The target was an ArsR family transcriptional regulator from Cryobacterium. Its binding site was a helical surface made largely of leucine, valine and phenylalanine side chains, with a few polar and positively charged residues among them. The binder was a helical miniprotein of 65 residues.

Target sequence: MARDDNLMMKHAPDRVALFQELFSAPSRVLVLRALLRKPLSYAELFDVIGDTMSRPAVHAALIDLRGMGYIEDDAPDGVVRRPQGTKFTARRDLVTRDFGQVLEFVLG

Starting binder sequence: SEEERQAALALALNIVAAAAFLLGYEYTDEERRVFADAHRRVANGEPLTQRHVDKILEVAEKLYQ

Predicted structure:
């Protein structure tokens, strides 16, 4: 006899926790916002936000956002370093989907 | 409880405001006034009203579009 999983409250879905984690660092929010406006290379991104963020902070935010799945880049698969001029693109579809899931979880 | 409901509404306000910022949402004048008042109430420990709830959900629906 299988238990009714609806009677055991599940943890927040991984995407819900991840979306909330996004906002724990202003650097991730600012980088993602810039990329949601249009795809940018690293140099272009730094030109847009470099007055407010150091180069290491921008780089760390890009790594984090890529690991979260919110951005992708056009570098060839398997490269150790991204070529200069690699474009980063935000996943607007995933951002809006995760927003909806978080709001639904919070409001029940 | 009402305390739990208000905590959920404060969180929803912050989530919707954060998503609006990320997605470049342009508030109407009324939305801006209602959200500003909602943020002040949360900061002061004052309860959000049904008008705040309605506006938060209206903006959230527009963000899905």
């Amino acid at each position: 006899m299988a238990r009714d999983d609806n009677l055991m409250m599940k943890h927040a879905p991984d995407r819900v926790a991840l979306f909330q984690e996004l906002f724990s660092a202003p650097s991730r929010v600012l980088v993602l916002r810039a990329l949601l406006r249009k795809p940018l290379s690293y140099a272009e991104l730094f030109d847009v936000i470099g007055d407010t963020m150091s180069r290491p902070a921008v780089h760390a935010a890009l790594i984090d956002l890529r690991g979260m799945g919110y951005i992708e880049d056009d570098a060839p698969d398997g490269v150790v370093r991204r070529p200069q001029g690699t474009k980063f693109t935000a996943r607007r579809d995933l951002v809006t989907r995760d927003f909806g899931q978080v709001l639904e979880f919070v409001l029940g | 409880s009402e305390e739990e409901r208000q905590a959920a509404l404060a969180l929803a306000l912050n989530i919707v405001a954060a998503a609006a910022f990320l997605l470049g949402y342009e508030y109407t004048d009324e939305e801006r006034r209602v959200f500003a008042d909602a943020h002040r109430r949360v900061a002061n420990g004052e309860p959000l009203t049904q008008r705040h709830v309605d506006k938060i959900l209206e903006v959230a629906e527009k963000l899905y579009q």

All structures and binding outcomes here were estimated by computation, and none was measured.

At the start, the binder's first helix supplied most of the interface, while L63 and Y64 of its third helix rested against target F99. Each trial made one edit to the working design, meaning the best binder up to that point, and was compared with it.

## Trial 1: L57R

The first trial examined L57R, which diminished predicted binding. In the binder's third helix, L57 had only grazed target L107. Arginine found no stable partner, and binder I15 lost its contact with target V106. So marginal a position may have mattered indirectly, with leucine helping to support the binder's helices. The edit was dropped.

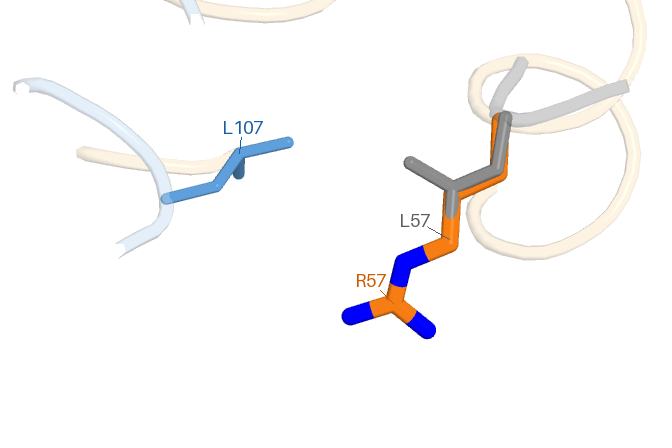
L57R is shown near target L107, with the old side chain in gray, the new one in orange and the target's residues in blue. In every panel, a dashed line is a polar contact in that particular model; only those that persist from model to model count as bonds in the text.

## Trial 2: L23I

Carrying L23I, the binder was predicted to bind far more weakly than the working design. L23, in the first helix, had nestled against target L36, R92 and T96, whereas the variant could not be placed reliably on the target. Isoleucine is as large and hydrophobic as leucine but branches closer to the backbone, which suggested that shape mattered here. Leucine stayed.

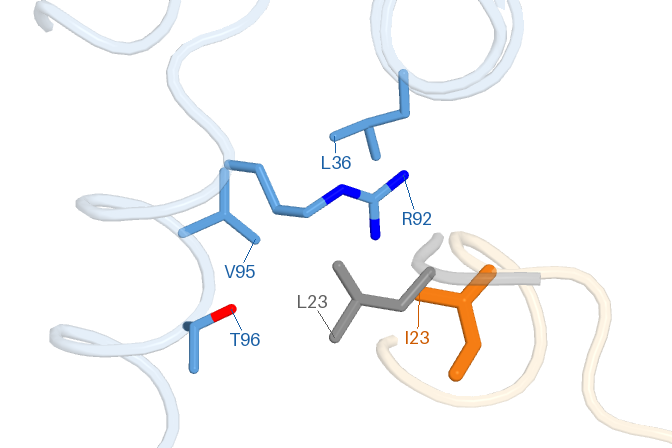
L23I is shown with target L36, R92, V95 and T96.

## Trial 3: F21E

The edit was F21E, and the modelled hold on the target became much looser. F21, in the first helix, had lain against target V29, L30 and R33, with a backbone hydrogen bond to R33. With glutamate, no dependable bound arrangement emerged. Although glutamate can pair with arginine, that possibility apparently could not replace a broad nonpolar ring. The edit was set aside.

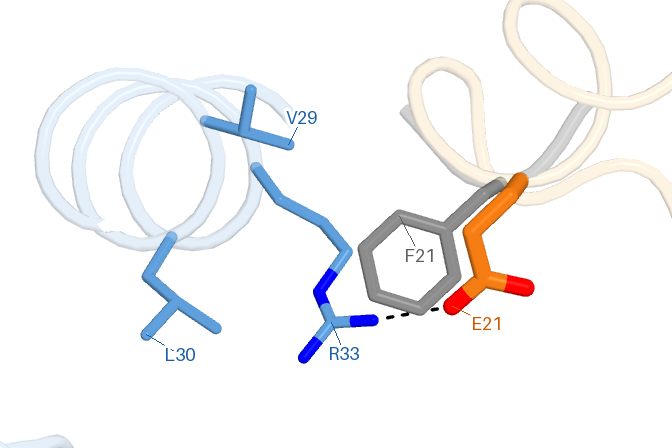
F21E is shown with target V29, L30 and R33.

## Trial 4: L57V

This trial examined L57V, and computed binding was diminished. Valine did not maintain leucine's faint contact with target L107, and binder Y64 came away from target F99. Since both a charged residue and a smaller hydrophobic one fell short, leucine's particular bulk may have helped to seat the third helix. L57 was retained.

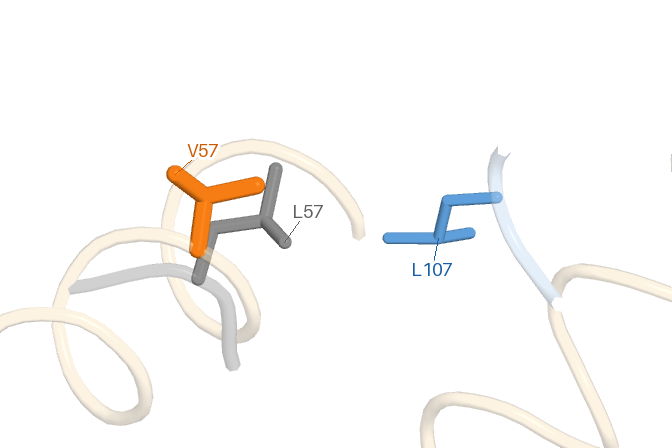
L57V is shown near target L107.

## Trial 5: A12V

With A12V, the binder was essentially unchanged in predicted binding. Alanine in the first helix had touched target L107, and valine reached both V106 and L107. However, binder I15 lost target V106, and binder V16 lost target L103. The local gain plausibly offset the neighbouring losses, and the working design kept alanine.

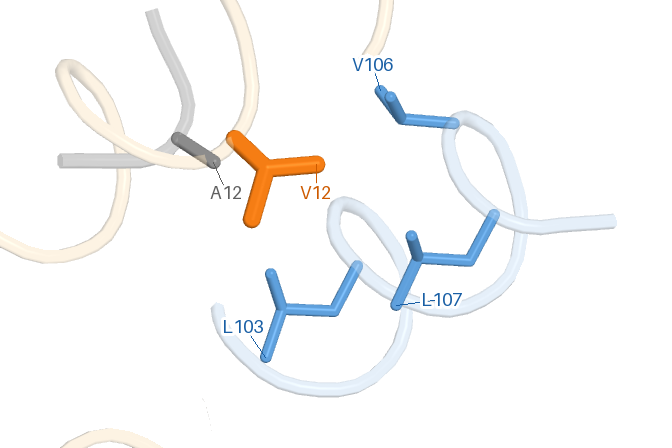
A12V is shown with target L103, V106 and L107.

## Trial 6: A18L

The next edit, A18L, loosened the binder's predicted hold. Both alanine and leucine at this first-helix position met target F23, so the larger side chain gained no new partner. A methyl group may already have filled the space beside that ring. Alanine remained.

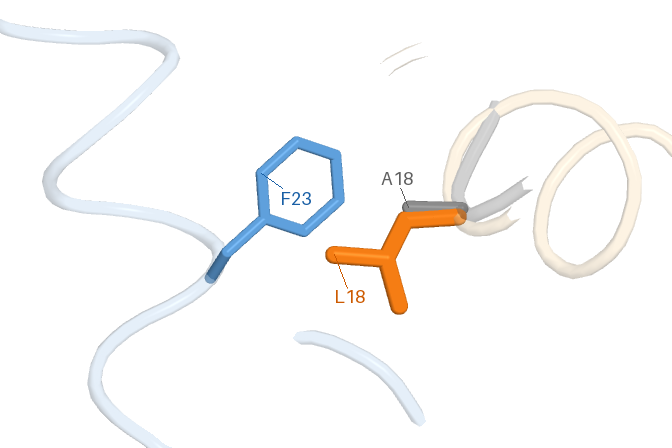
A18L is shown beside target F23.

## Trial 7: A12M

When A12M was examined, modelled binding was diminished. Methionine contacted target L107 just as alanine had, but binder V16 lost target L103 and binder L23 lost target R92. The long side chain may have nudged the first helix out of position, without the added V106 contact that valine had offered. The edit was not kept.

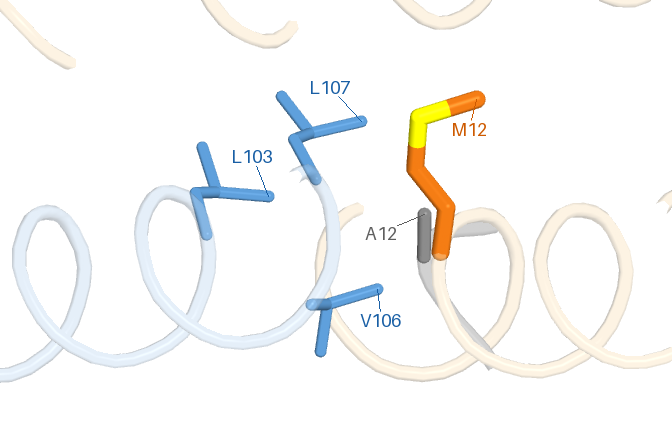
A12M is shown with target L103, V106 and L107.

## Trial 8: V16T

Carrying V16T, the binder was greatly improved in predicted binding over the working design. Valine, in the first helix, had touched target F99 and L103. Threonine kept only F99, and binder I15 lost target V106, so the contacts did not explain the gain. Threonine resembles valine in shape but replaces a methyl with a hydroxyl, and a slightly smaller, more polar group may have let the helix settle better. V16T entered the working design.

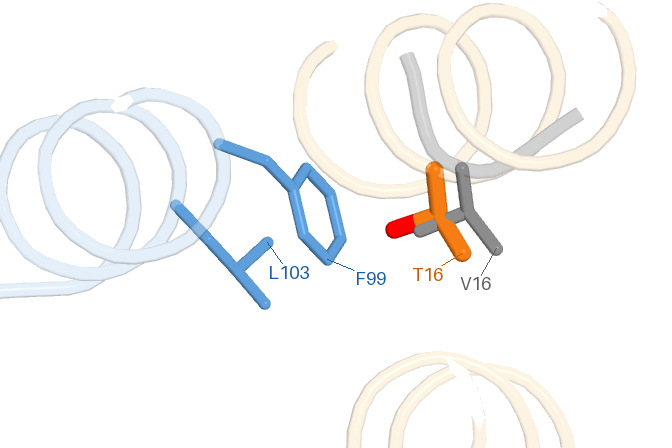
V16T is shown with target F99 and L103.

## Trial 9: L23I

L23I was tried again, now alongside T16, and the computed hold was far looser. In this working design, binder L23 sat against target L36, R92, V95 and T96. Isoleucine merely brushed R92 and T96 and left both hydrophobic partners behind. This supported the inference that leucine's branching, farther from the backbone, was needed to reach into this patch. L23 was kept.

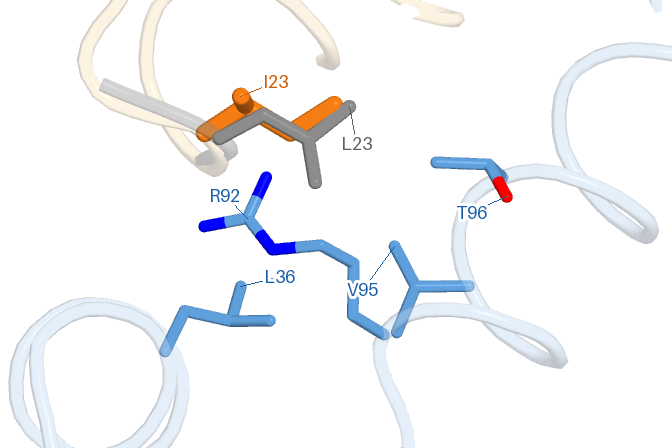
L23I is shown among target L36, R92, V95 and T96.

## Trial 10: Y64F

Here the edit was Y64F, which reduced predicted binding. In the current working design, this third-helix tyrosine touched target G100, while phenylalanine touched both F99 and G100. The contacts therefore gave no reason for the decline, although losing the hydroxyl may have left the ring less suited to a partly exposed position. Tyrosine was retained.

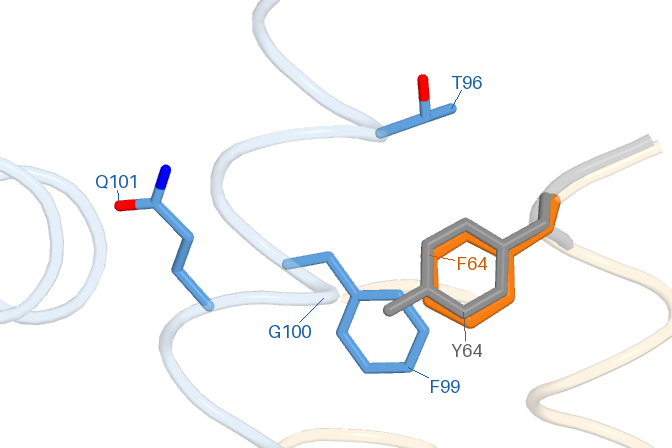
Y64F is shown with target T96, F99, G100 and Q101.

## Trial 11: A12G

With A12G, the binder was severely impaired in modelled binding. Removing the methyl group removed the contact with target L107 and left only a glancing approach to V106. Glycine also tends to destabilize helices. Together with the valine and methionine results, this suggested that position 12 needed a side chain, but a compact one. Alanine stayed.

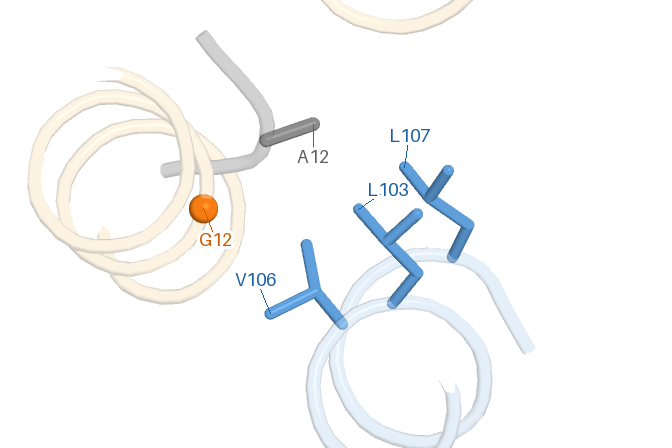
A12G is shown with target L103, V106 and L107.

## Trial 12: T16F

The edit was T16F, and the expected hold on the target became much looser. Threonine had rested against target F99, but the phenylalanine variant had no trustworthy placement in which to inspect contacts. A large ring probably could not fit where valine and threonine had. T16 remained in the working design.

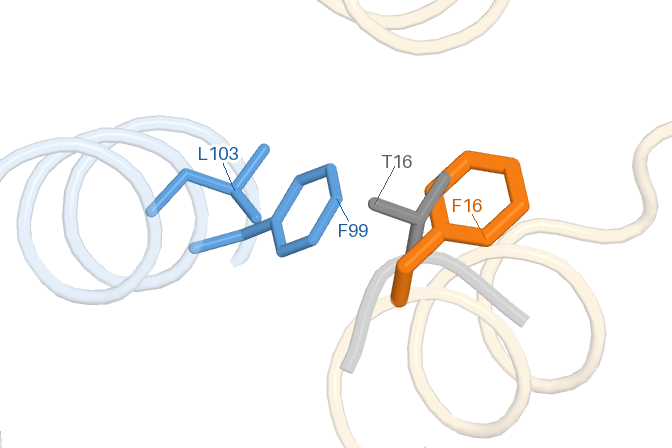
T16F is shown with target F99 and L103.

## Trial 13: L22E

This trial examined L22E, which sharply diminished predicted binding. The binder's L22, in the first helix, had been tucked among target F23, L32, R33 and L36. With glutamate, the bound position became uncertain. Burying a charge among mostly nonpolar groups was probably too costly, even with an arginine nearby. The edit was discarded.

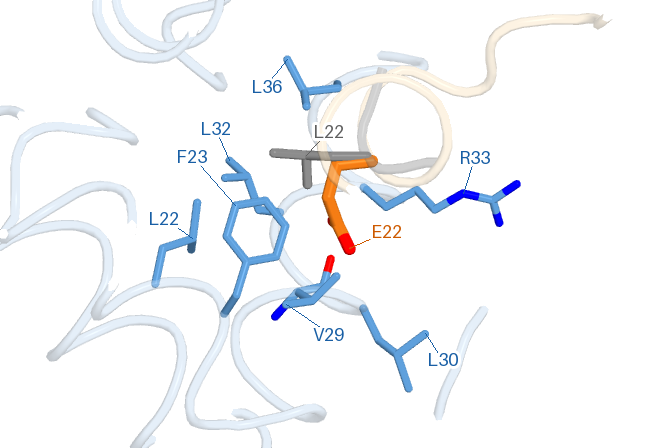
The L22E variant is laid onto the earlier design's pose, with the target's own L22, F23, V29, L30, L32, R33 and L36 drawn.

## Trial 14: L11Y

Carrying L11Y, the binder was improved in computed binding. Leucine, in the first helix, had touched target D5 and V106. Tyrosine kept V106 and met target M8 in place of D5, while binder I15 lost target F99. A broad ring with a polar tip may have suited this spot, where nonpolar and polar target residues lay close together. L11Y was carried forward with V16T.

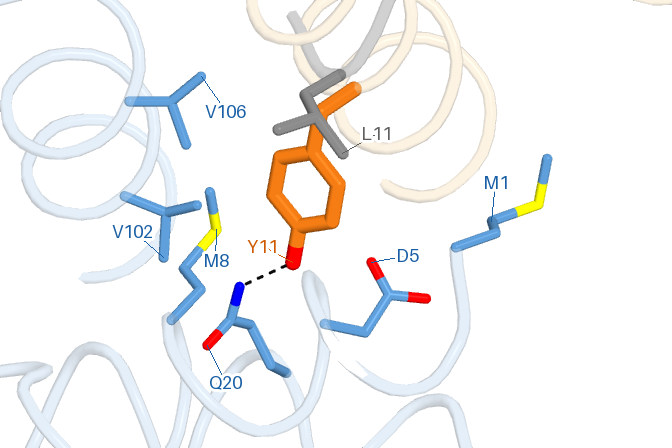
L11Y is shown with target M1, D5, M8, Q20, V102 and V106.

## Trial 15: Y64M

The edit Y64M tightened the predicted hold. By this point binder Y64 touched both target F99 and G100, and methionine kept the same partners, so the contacts alone did not account for the difference. A flexible chain may have followed the surface around glycine more closely than the rigid ring of either tyrosine or phenylalanine. Y64M joined the working design.

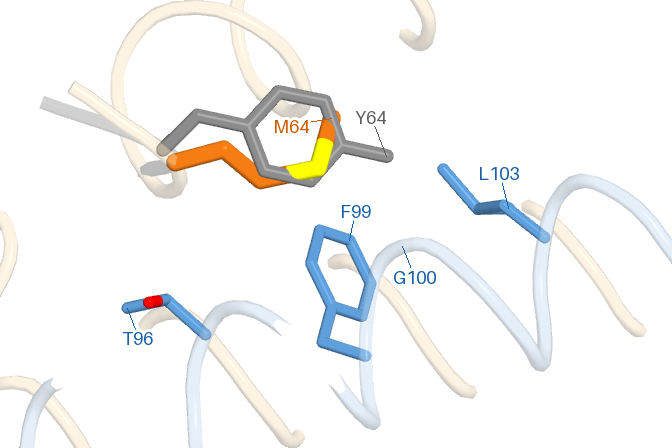
Y64M is shown with target T96, F99, G100 and L103.

## Trial 16: F21Y

When F21Y was examined, predicted binding was essentially unaffected. Tyrosine preserved the contacts with target V29 and R33 and the backbone hydrogen bond to R33, though not the contact with L30. In contrast to glutamate, it retained the aromatic ring, which seemed to be the important feature. The working design kept F21.

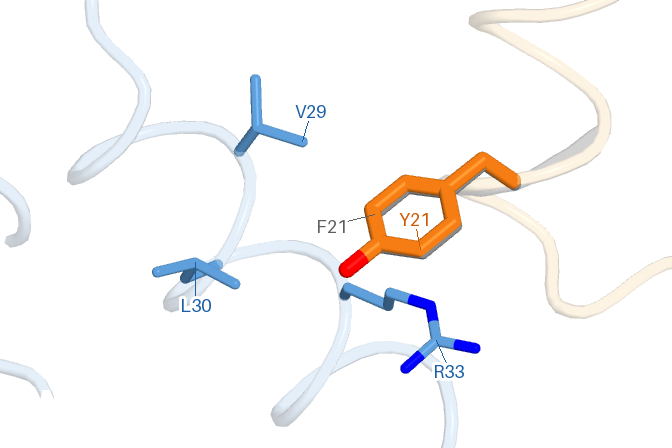
F21Y is shown with target V29, L30 and R33.

## The resulting design

The best design overall carried V16T, L11Y and Y64M, and was predicted to bind far better than the start.

Final binder sequence: SEEERQAALAYALNITAAAAFLLGYEYTDEERRVFADAHRRVANGEPLTQRHVDKILEVAEKLMQ

Its interface was modelled with confidence. In this complex, binder Y11 lay against target V106 and Q20 and formed a hydrogen bond to Q20. Its earlier contact with target M8 was absent, so V106 was its most consistent partner. Binder I15 met target F19, F23 and V102, while binder T16, A19, A60, L63 and M64 gathered around target F99.

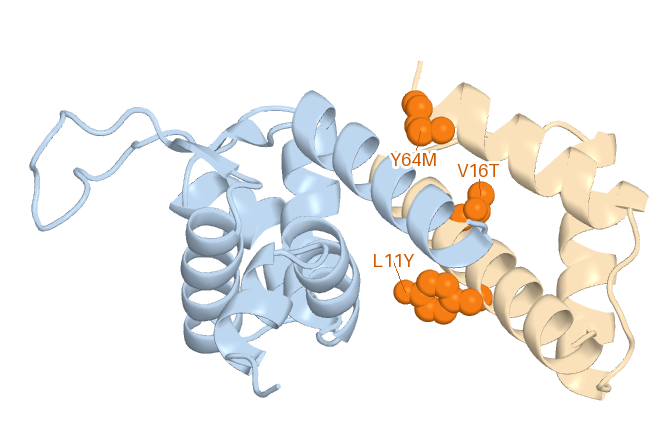
The whole final complex is shown with the target in pale blue, the binder in pale orange and the side chains that differ from the start as orange spheres.

## What the predictions favored

The predictions favored a largely hydrophobic first helix, anchored by an aromatic ring at binder position 21 and leucines at 22 and 23. These covered the target surface around V29, R33, L36 and T96. Compact residues did best along the middle of that helix: alanine or valine at 12, threonine at 16 and alanine at 18. Tyrosine was preferred to leucine at 11. In the third helix, methionine was favored at 64, against target F99 and G100, as was leucine at 57 despite its faint contact.

The edits most strongly disfavored were glutamate at 21 or 22, isoleucine at 23, phenylalanine at 16 and glycine at 12. Long side chains at 12 or 18, arginine or valine at 57, and phenylalanine at 64 carried smaller predicted costs. Across this site, predicted binding appeared to depend more on each side chain's size, shape and polarity than on how many target residues it touched.